Tuning a minibinder against an actinomycete acyl carrier protein

The starting design is a 71-residue, three-helix minibinder that sits against an acyl carrier protein from Actinomycetes, mainly through its first and third helices.

Target: MTDATTGTDTVTQTITDFIRQRCLDGDPKGELKPDTPLLAWGVLNSLNTVLLLNHIHDELGVTVPPSRINARDLKNVRAIASAVRAVAAETGS

Starting binder: SNSEAEEIFEEDLKLLMKFAQNVVENKGHVDEEELRKLVRKIAERNGVSPEEAEKGIKEWVKYIKRLFKKR

The two are predicted to dock like this:
Amino acid sequence: MTDATTGTDTVTQTITDFIRQRCLDGDPKGELKPDTPLLAWGVLNSLNTVLLLNHIHDELGVTVPPSRINARDLKNVRAIASAVRAVAAETGS
Amino acid sequence: SNSEAEEIFEEDLKLLMKFAQNVVENKGHVDEEELRKLVRKIAERNGVSPEEAEKGIKEWVKYIKRLFKKR
């Protein structure tokens, strides 16, 4: 997976790996896309969201604030990655 | 429906965040009666066991504590 960063940044990869491993049992059919609706599919919910946020903190050093913990910012991988990058830019991390 | 899942997500987040913030504001003290009520509500709404809901709620408390400890 280390070579996957050529077309995908580390932020997106970190989020994608968590969701594939934890929520989709590895995603053997390749169903996970950046715009896959995680909330509507039930892949992500209020309880497992904190596990994703902990993973982001542990792997990227980014602590997502309450202002970003909402359905709009967490609805899919693309949105989550954008929120994480915005937080990182704000904190200088 | 899609909007129903998002509504449940948003409503539950509000409850979880409020509970976690109250714990932080009370120096880590957890009101066990309020925790039990929240566990039952969240478990029912999300179709998970009370044990899984309680674990998730406690993880949210840890996360919010981290946010309030600023660096």

On binder helix 1, Phe9 nestles among target residues including Leu39, Ala71 and Leu74. Helix 2 touches target Leu47 through Ile42, while helix 3 lays Trp60 and Tyr63 across target Val50 and Leu53. Every structure and binding verdict here comes from computation, with nothing measured. Each mutant is built on the baseline, the best design so far, and its substitutions are kept only if it becomes the new baseline.

1. F9L, E10P and N46R change the nestled Phe9, a glutamate hydrogen-bonded to the target's Ala71 backbone, and an asparagine grazing target Asn45 and Ser46. The mutant is predicted to bind worse. Leu9 no longer reaches target Leu74, and Pro10 loses the hydrogen bond. A smaller side chain and a proline within a helix could both contribute.

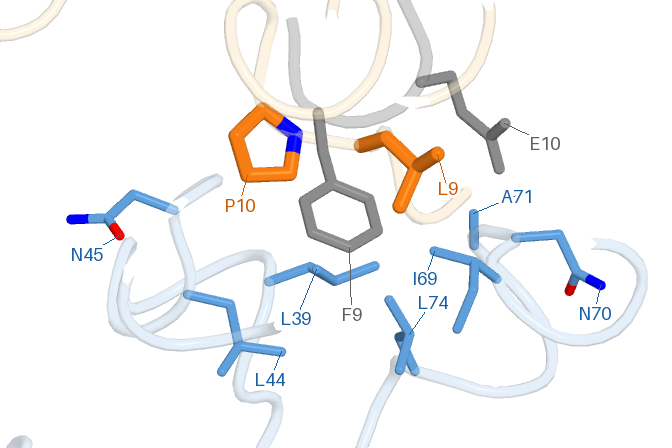
F9L and E10P near target Leu39, Ala71 and Leu74, with old side chains gray, new ones orange and target residues blue. These views use one predicted model apiece and draw its polar contacts as dashes; the text goes by what most predictions agree on, which may be fewer bonds.

2. I42L and G56R alter two neighbors of target Leu47, which the isoleucine rests on and the glycine only brushes. This is a better predicted binder and becomes the baseline. Leu42 keeps its contact, and Arg56 lies against target Leu47 and Leu51. Its long side chain may cover these leucines well enough to offset the like charge of target Arg22 nearby.

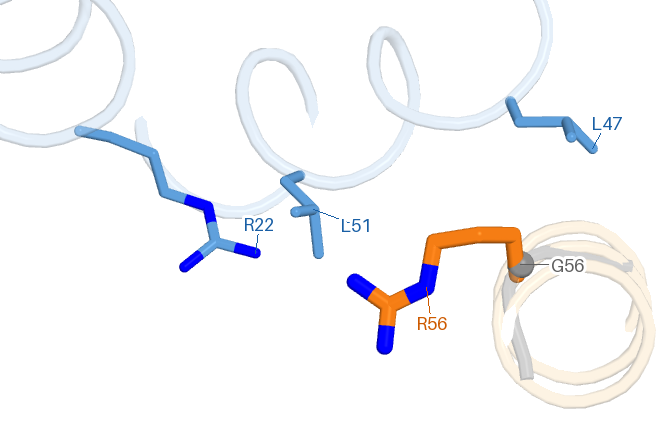
G56R beside target Arg22, Leu47 and Leu51.

3. N46D, R56G, R66K and L67Q replace residues that together touch target Leu47, Leu51, Asn54, His57 and the stretch around Pro65. Predicted binding is far worse. The binder shifts, Gly56 and Gln67 make only glancing contact, and Lys66 has no stable partner. Uncovering the target leucines is one plausible cost among several.

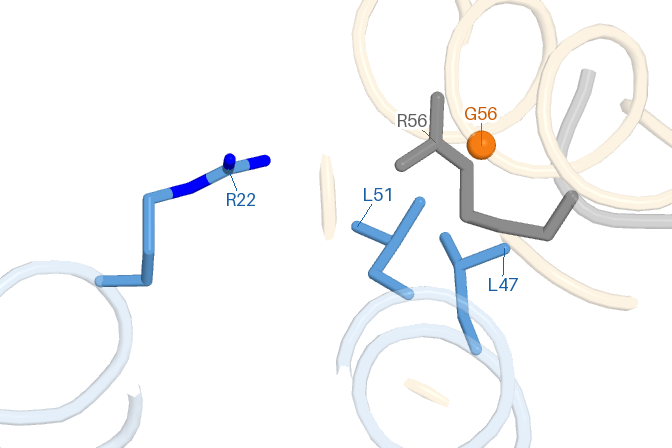
R56G with target Arg22, Leu47 and Leu51.

4. F9Y, Y63E, L67I and K70Y involve the ring beside target Leu74, the tyrosine bonded to the target's Val64 backbone, and two residues near target Thr63. The result is a much poorer predicted binder. In a shifted pose, Tyr9 hydrogen-bonds to target Thr49 but leaves Leu74, and Glu63 loses the backbone bond and approaches target Asp58. Lost packing and charge repulsion are both suspects.

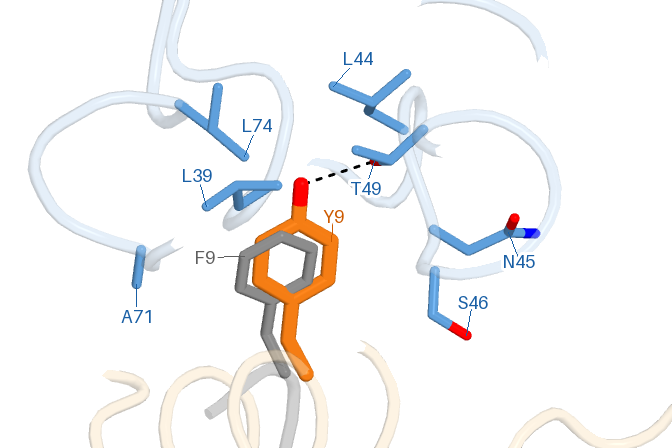
F9Y among target Leu39, Thr49, Ala71 and Leu74.

5. L13I, E59L and L67I act on contacts with target Ser46 and Ile69, with Val50, and with Thr63, Pro65 and Pro66, respectively. The mutant is predicted to bind more tightly, so all three carry forward. The isoleucines keep most of the old contacts, Leu59 only skims the target, and binder Asn46 gains a hydrogen bond to target Asn45. Other contacts are lost, leaving no clear explanation.

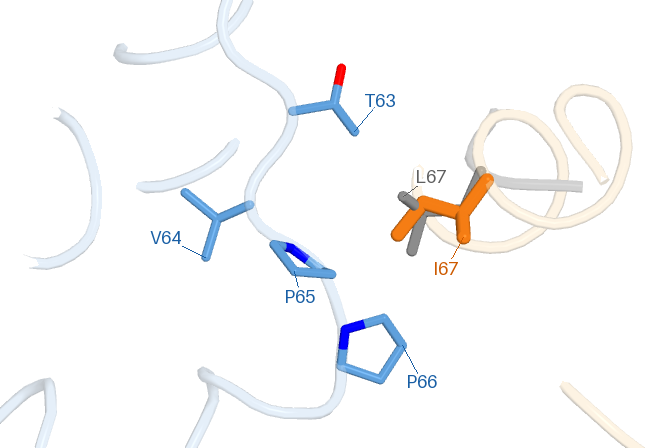
L67I alongside target Thr63, Val64, Pro65 and Pro66.

6. F9Q and I13N put amides where the binder meets target Leu74 and Ile69, while Y63F alters the tyrosine bonded to target Val64. Together they are predicted to be very harmful. Gln9 bonds to the target's Ser46 backbone but gives up Ala71 and Leu74, and Phe63 lacks the Val64 bond. The new polar contact probably cannot repay these losses.

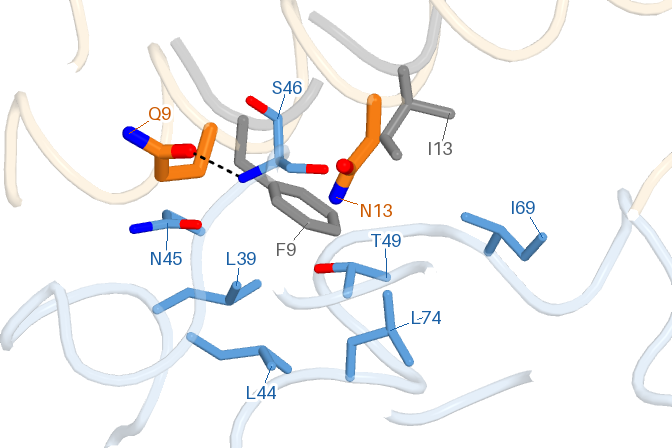
F9Q and I13N near target Leu39, Ser46, Ile69 and Leu74.

7. F9V, E10L and A53S change both residues of the Phe9 and Glu10 pair at target Ala71, plus an alanine grazing target Leu47. The mutant is predicted to bind far more weakly. Val9 retains only target Asn45, while Leu10 packs nearby without the backbone bond. Valine is likely too short to stand in for the ring.

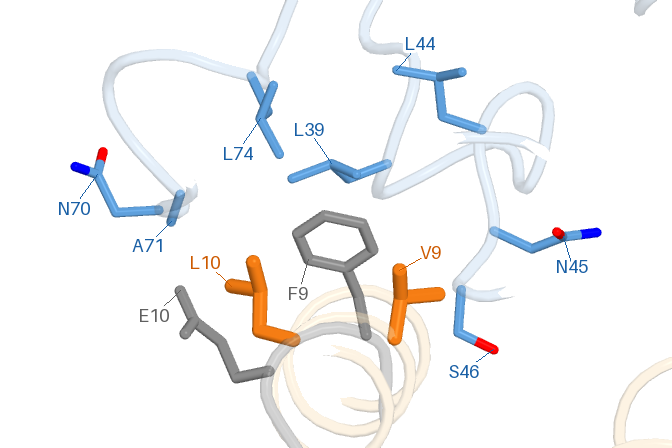
F9V and E10L facing target Leu39, Asn45, Asn70 and Ala71.

8. N2L, K27G and K41I replace residues with no lasting target contact, and R66Y replaces one resting on target His57. The set is predicted to be helpful and becomes the baseline. Tyr66 spans target His57 and Thr63, Leu2 brushes target Ala71, and the other two stay off the interface. The added ring is an appealing explanation, though it is not tested alone.

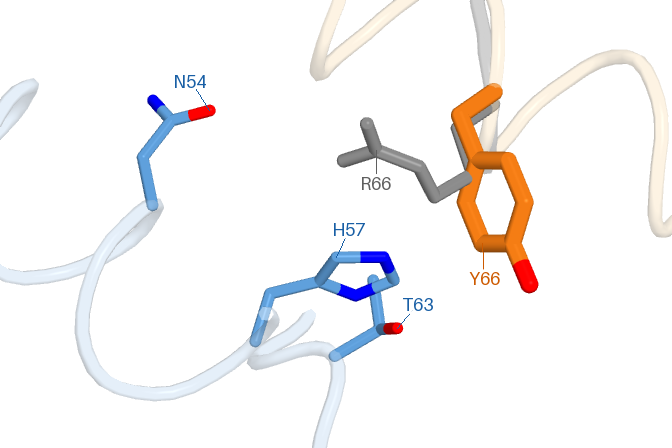
R66Y next to target Asn54, His57 and Thr63.

9. L2E and D12F swap a leucine grazing target Ala71 and an aspartate hydrogen-bonded to target Ser46. Predicted binding becomes much weaker. Glu2 touches target Ala40, while Phe12 hardly meets the serine. Since a phenyl ring cannot replace that hydrogen bond, its loss is a likely factor.

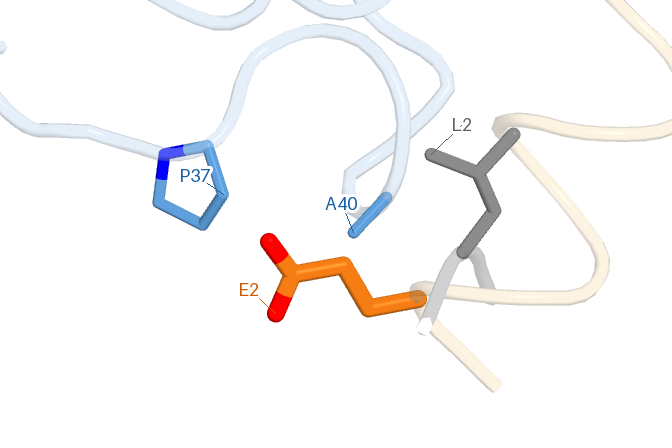
L2E near target Pro37 and Ala40, with the old binder laid onto the new pose.

10. E10S and N46D alter two hydrogen-bonding residues: Glu10 engages target Ala71, and Asn46 by now engages target Ser46 and the backbone of Ser46 and Leu47. This is a far poorer predicted binder. Ser10 scarcely reaches the target, and Asp46 loses the Ser46 backbone bond. Aspartate lacks the amide's hydrogen-bond donor, which may matter here.

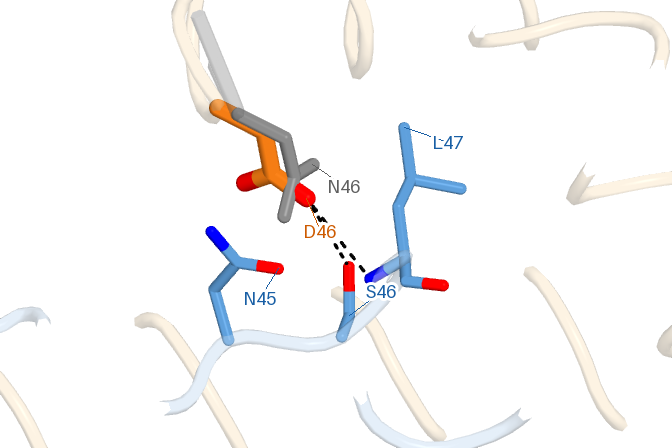
N46D against target Asn45, Ser46 and Leu47.

11. E6R, I13M, A53R and L59N replace a glutamate on target Leu39, Ala40 and Ala71, an isoleucine on target Ile69, and two marginal contacts. The combination is predicted to bind far worse. The binder moves, Arg6 keeps only target Ala71, Met13 turns to target Ser46 and Pro66, and binder Asn46 loses its bonds to that serine. The longer side chains may not fit the earlier pose.

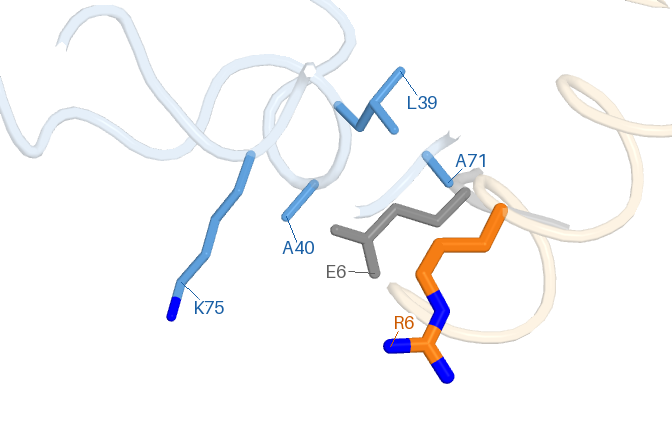
E6R with target Leu39, Ala40, Ala71 and Lys75.

12. A5I and L16H change an alanine touching target Ala40 and a leucine skimming target Ser46 and Val50. The pair is predicted to be harmful. Ile5 adds target Leu39, and His16 hydrogen-bonds to target Ser46 while binder Asp12 stops doing so. Histidine may be displacing a more suitable partner.

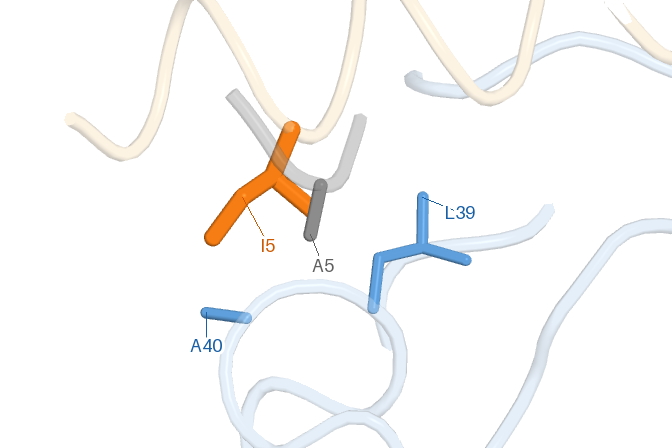
A5I beside target Leu39 and Ala40.

13. L16M, A53E and R56Y replace two lightly engaged residues and the arginine covering target Leu47 and Leu51. Much weaker binding is predicted. Tyr56 actually spreads further, onto target Asn48 and Val50, but Glu53 finds no partner, and binder Asp12 and Asn46 each lose a bond to target Ser46. Extra packing apparently does not make up for disturbing that site.

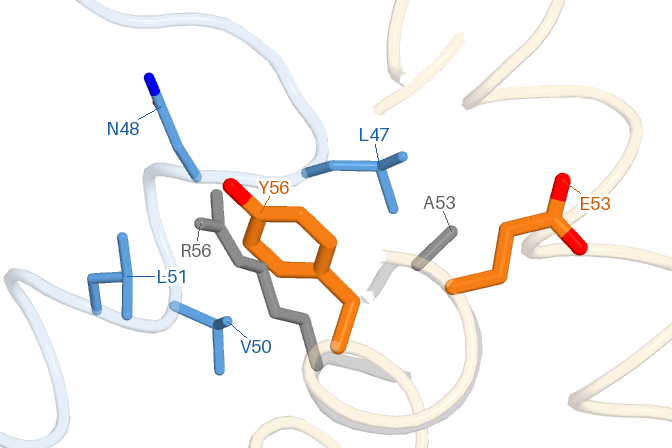
R56Y and A53E near target Leu47, Asn48, Val50 and Leu51.

14. E10R, D12Y and V48I change the acids bonded to target Ala71 and Ser46, along with a loop valine grazing target Leu47. The mutant is predicted to bind much worse. Arg10 loses contact, and Tyr12 and Ile48 only brush the target. As with D12F, trading Asp12 for a ring may be costly.

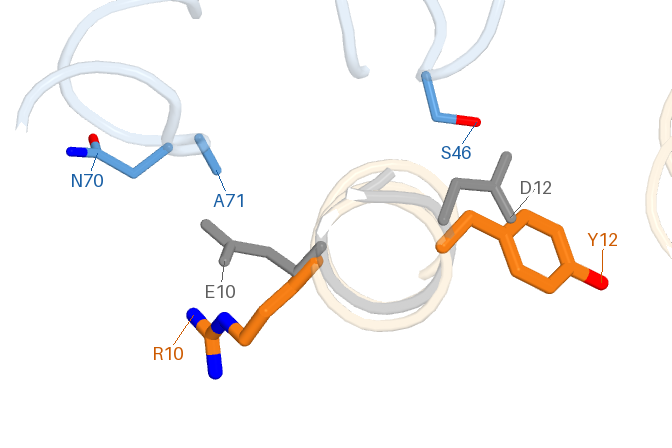
E10R and D12Y with target Ser46, Asn70 and Ala71.

15. E7K and E25K reverse charges off the interface, and E10V replaces the glutamate on target Asn70 and Ala71. These are predicted to be harmless but bring no clear gain, so the baseline stays. Val10 makes only faint contact with target Ala71. The Glu10 hydrogen bond therefore looks dispensable, which shifts suspicion in mutants 10 and 14 toward N46D and D12Y.

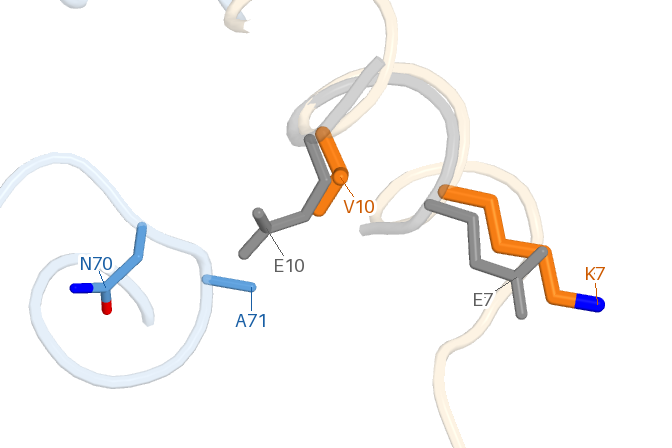
E10V and E7K shown with target Asn70 and Ala71.

16. F9H, I13V and I64V shrink the ring reaching target Leu74, the contact with target Ile69, and a residue grazing target Pro66. A far poorer predicted binder results. His9 bonds to target Thr49 but leaves Ala71 and Leu74, Val13 keeps its partner, and binder Asn46 loses its bonds to target Ser46. A polar ring seems a weak replacement for phenylalanine.

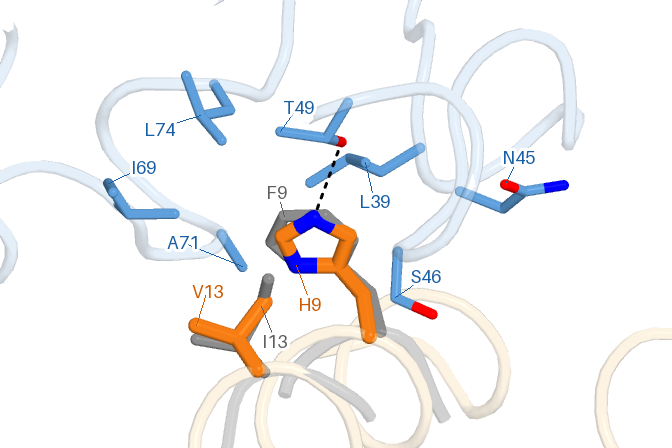
F9H and I13V among target Leu39, Thr49, Ile69 and Leu74.

17. L42Q, N46H and A53V all border target Leu47, where Asn46 also bonds to the backbone. This mutant is predicted to bind more weakly. Val53 gains packing on that leucine as Gln42 loses it, and His46 keeps a bond to target Ser46 but none to the backbone. Asparagine's geometry may be hard to mimic.

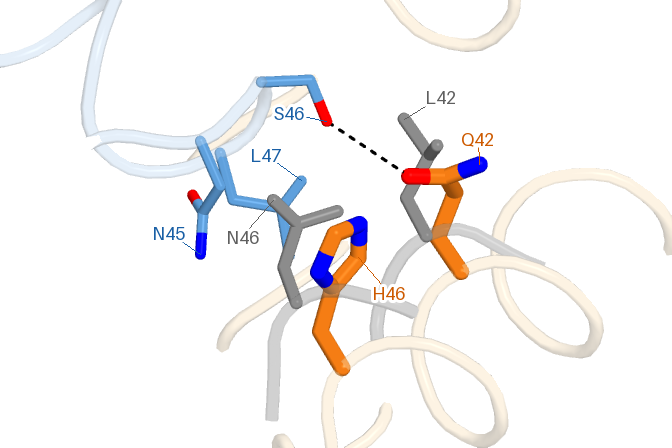
N46H and L42Q around target Asn45, Ser46 and Leu47.

18. F9Y adds a hydroxyl to the ring beside target Leu74, and L59E restores glutamate where leucine skims target Val50, Leu51 and Asn54. The two are predicted to be strongly harmful. Glu59 rests on target Leu51, and Tyr9 again gains a bond to target Thr49 while losing Asn70 and Leu74. The echo of mutant 4 suggests that the hydroxyl unseats the ring.

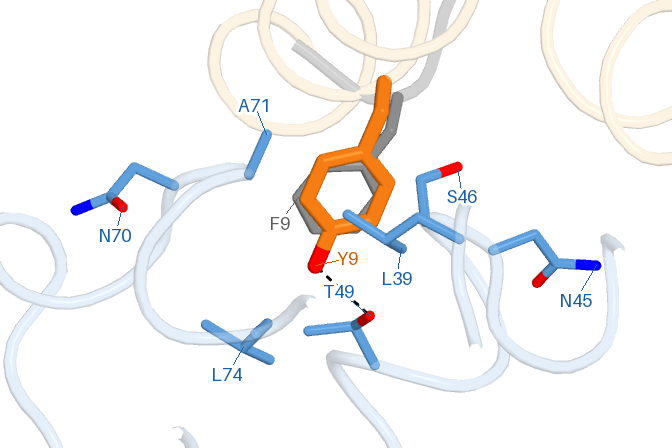
F9Y with target Leu39, Thr49, Asn70 and Leu74.

19. F9A and R56I replace the ring between target Leu39 and Leu74 and the arginine on target Leu47 and Leu51. Predicted binding is worse. Ala9 hardly reaches the target, while Ile56 covers both Leu47 and Leu51 and adds Val50. The missing ring probably drives the decline, though the contacts do not settle why it is milder than in most other Phe9 mutants.

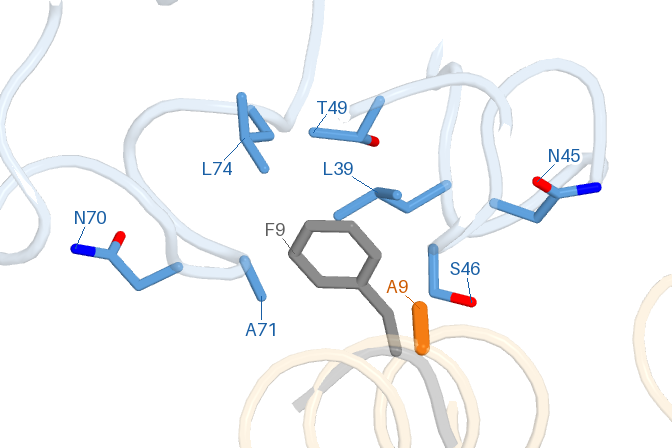
F9A amid target Leu39, Ser46, Ala71 and Leu74.

The best design overall is mutant 8, which is predicted to bind far better than the start. It carries N2L, L13I, K27G, K41I, I42L, G56R, E59L, R66Y and L67I.

Final binder: SLSEAEEIFEEDIKLLMKFAQNVVENGGHVDEEELRKLVRILAERNGVSPEEAEKRIKLWVKYIKYIFKKR

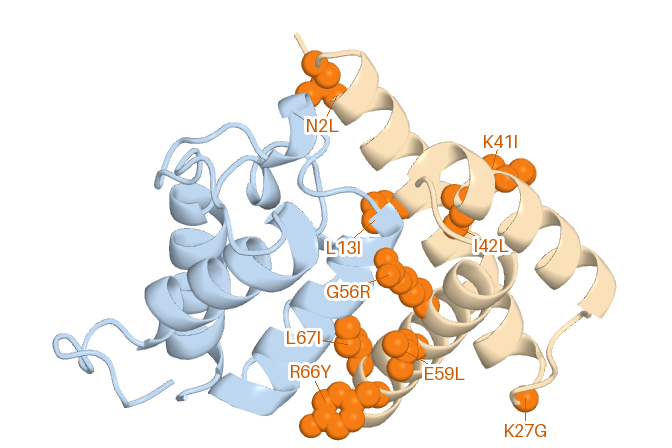
The final complex, with the target pale blue, the binder pale orange and side chains that differ from the start as orange spheres.

Because substitutions always come in groups, the preferences of single positions are inferences. The predictions most consistently favor phenylalanine at binder position 9, against target Leu39, Ala71 and Leu74. They also favor compact polar side chains, Asp12 and Asn46, to hydrogen-bond around target Ser46.

Around those sites, the favored binder covers nonpolar surface: Leu42 and the long Arg56 on target Leu47, Ile13 and Trp60 on target Ile69, and Ile67 on target Pro66. Tyr63 bonds to the target's Val64 backbone, and Tyr66 lies on target His57 and Thr63. Binder positions 7 and 25 appear tolerant, and position 10 accepts valine.

The predictions argue against smaller or more polar residues at binder position 9, aromatic rings at 12, and replacing Asn46 or Tyr63. They also disfavor new contacts that come at the expense of the Phe9 packing or the hydrogen bonds to target Ser46.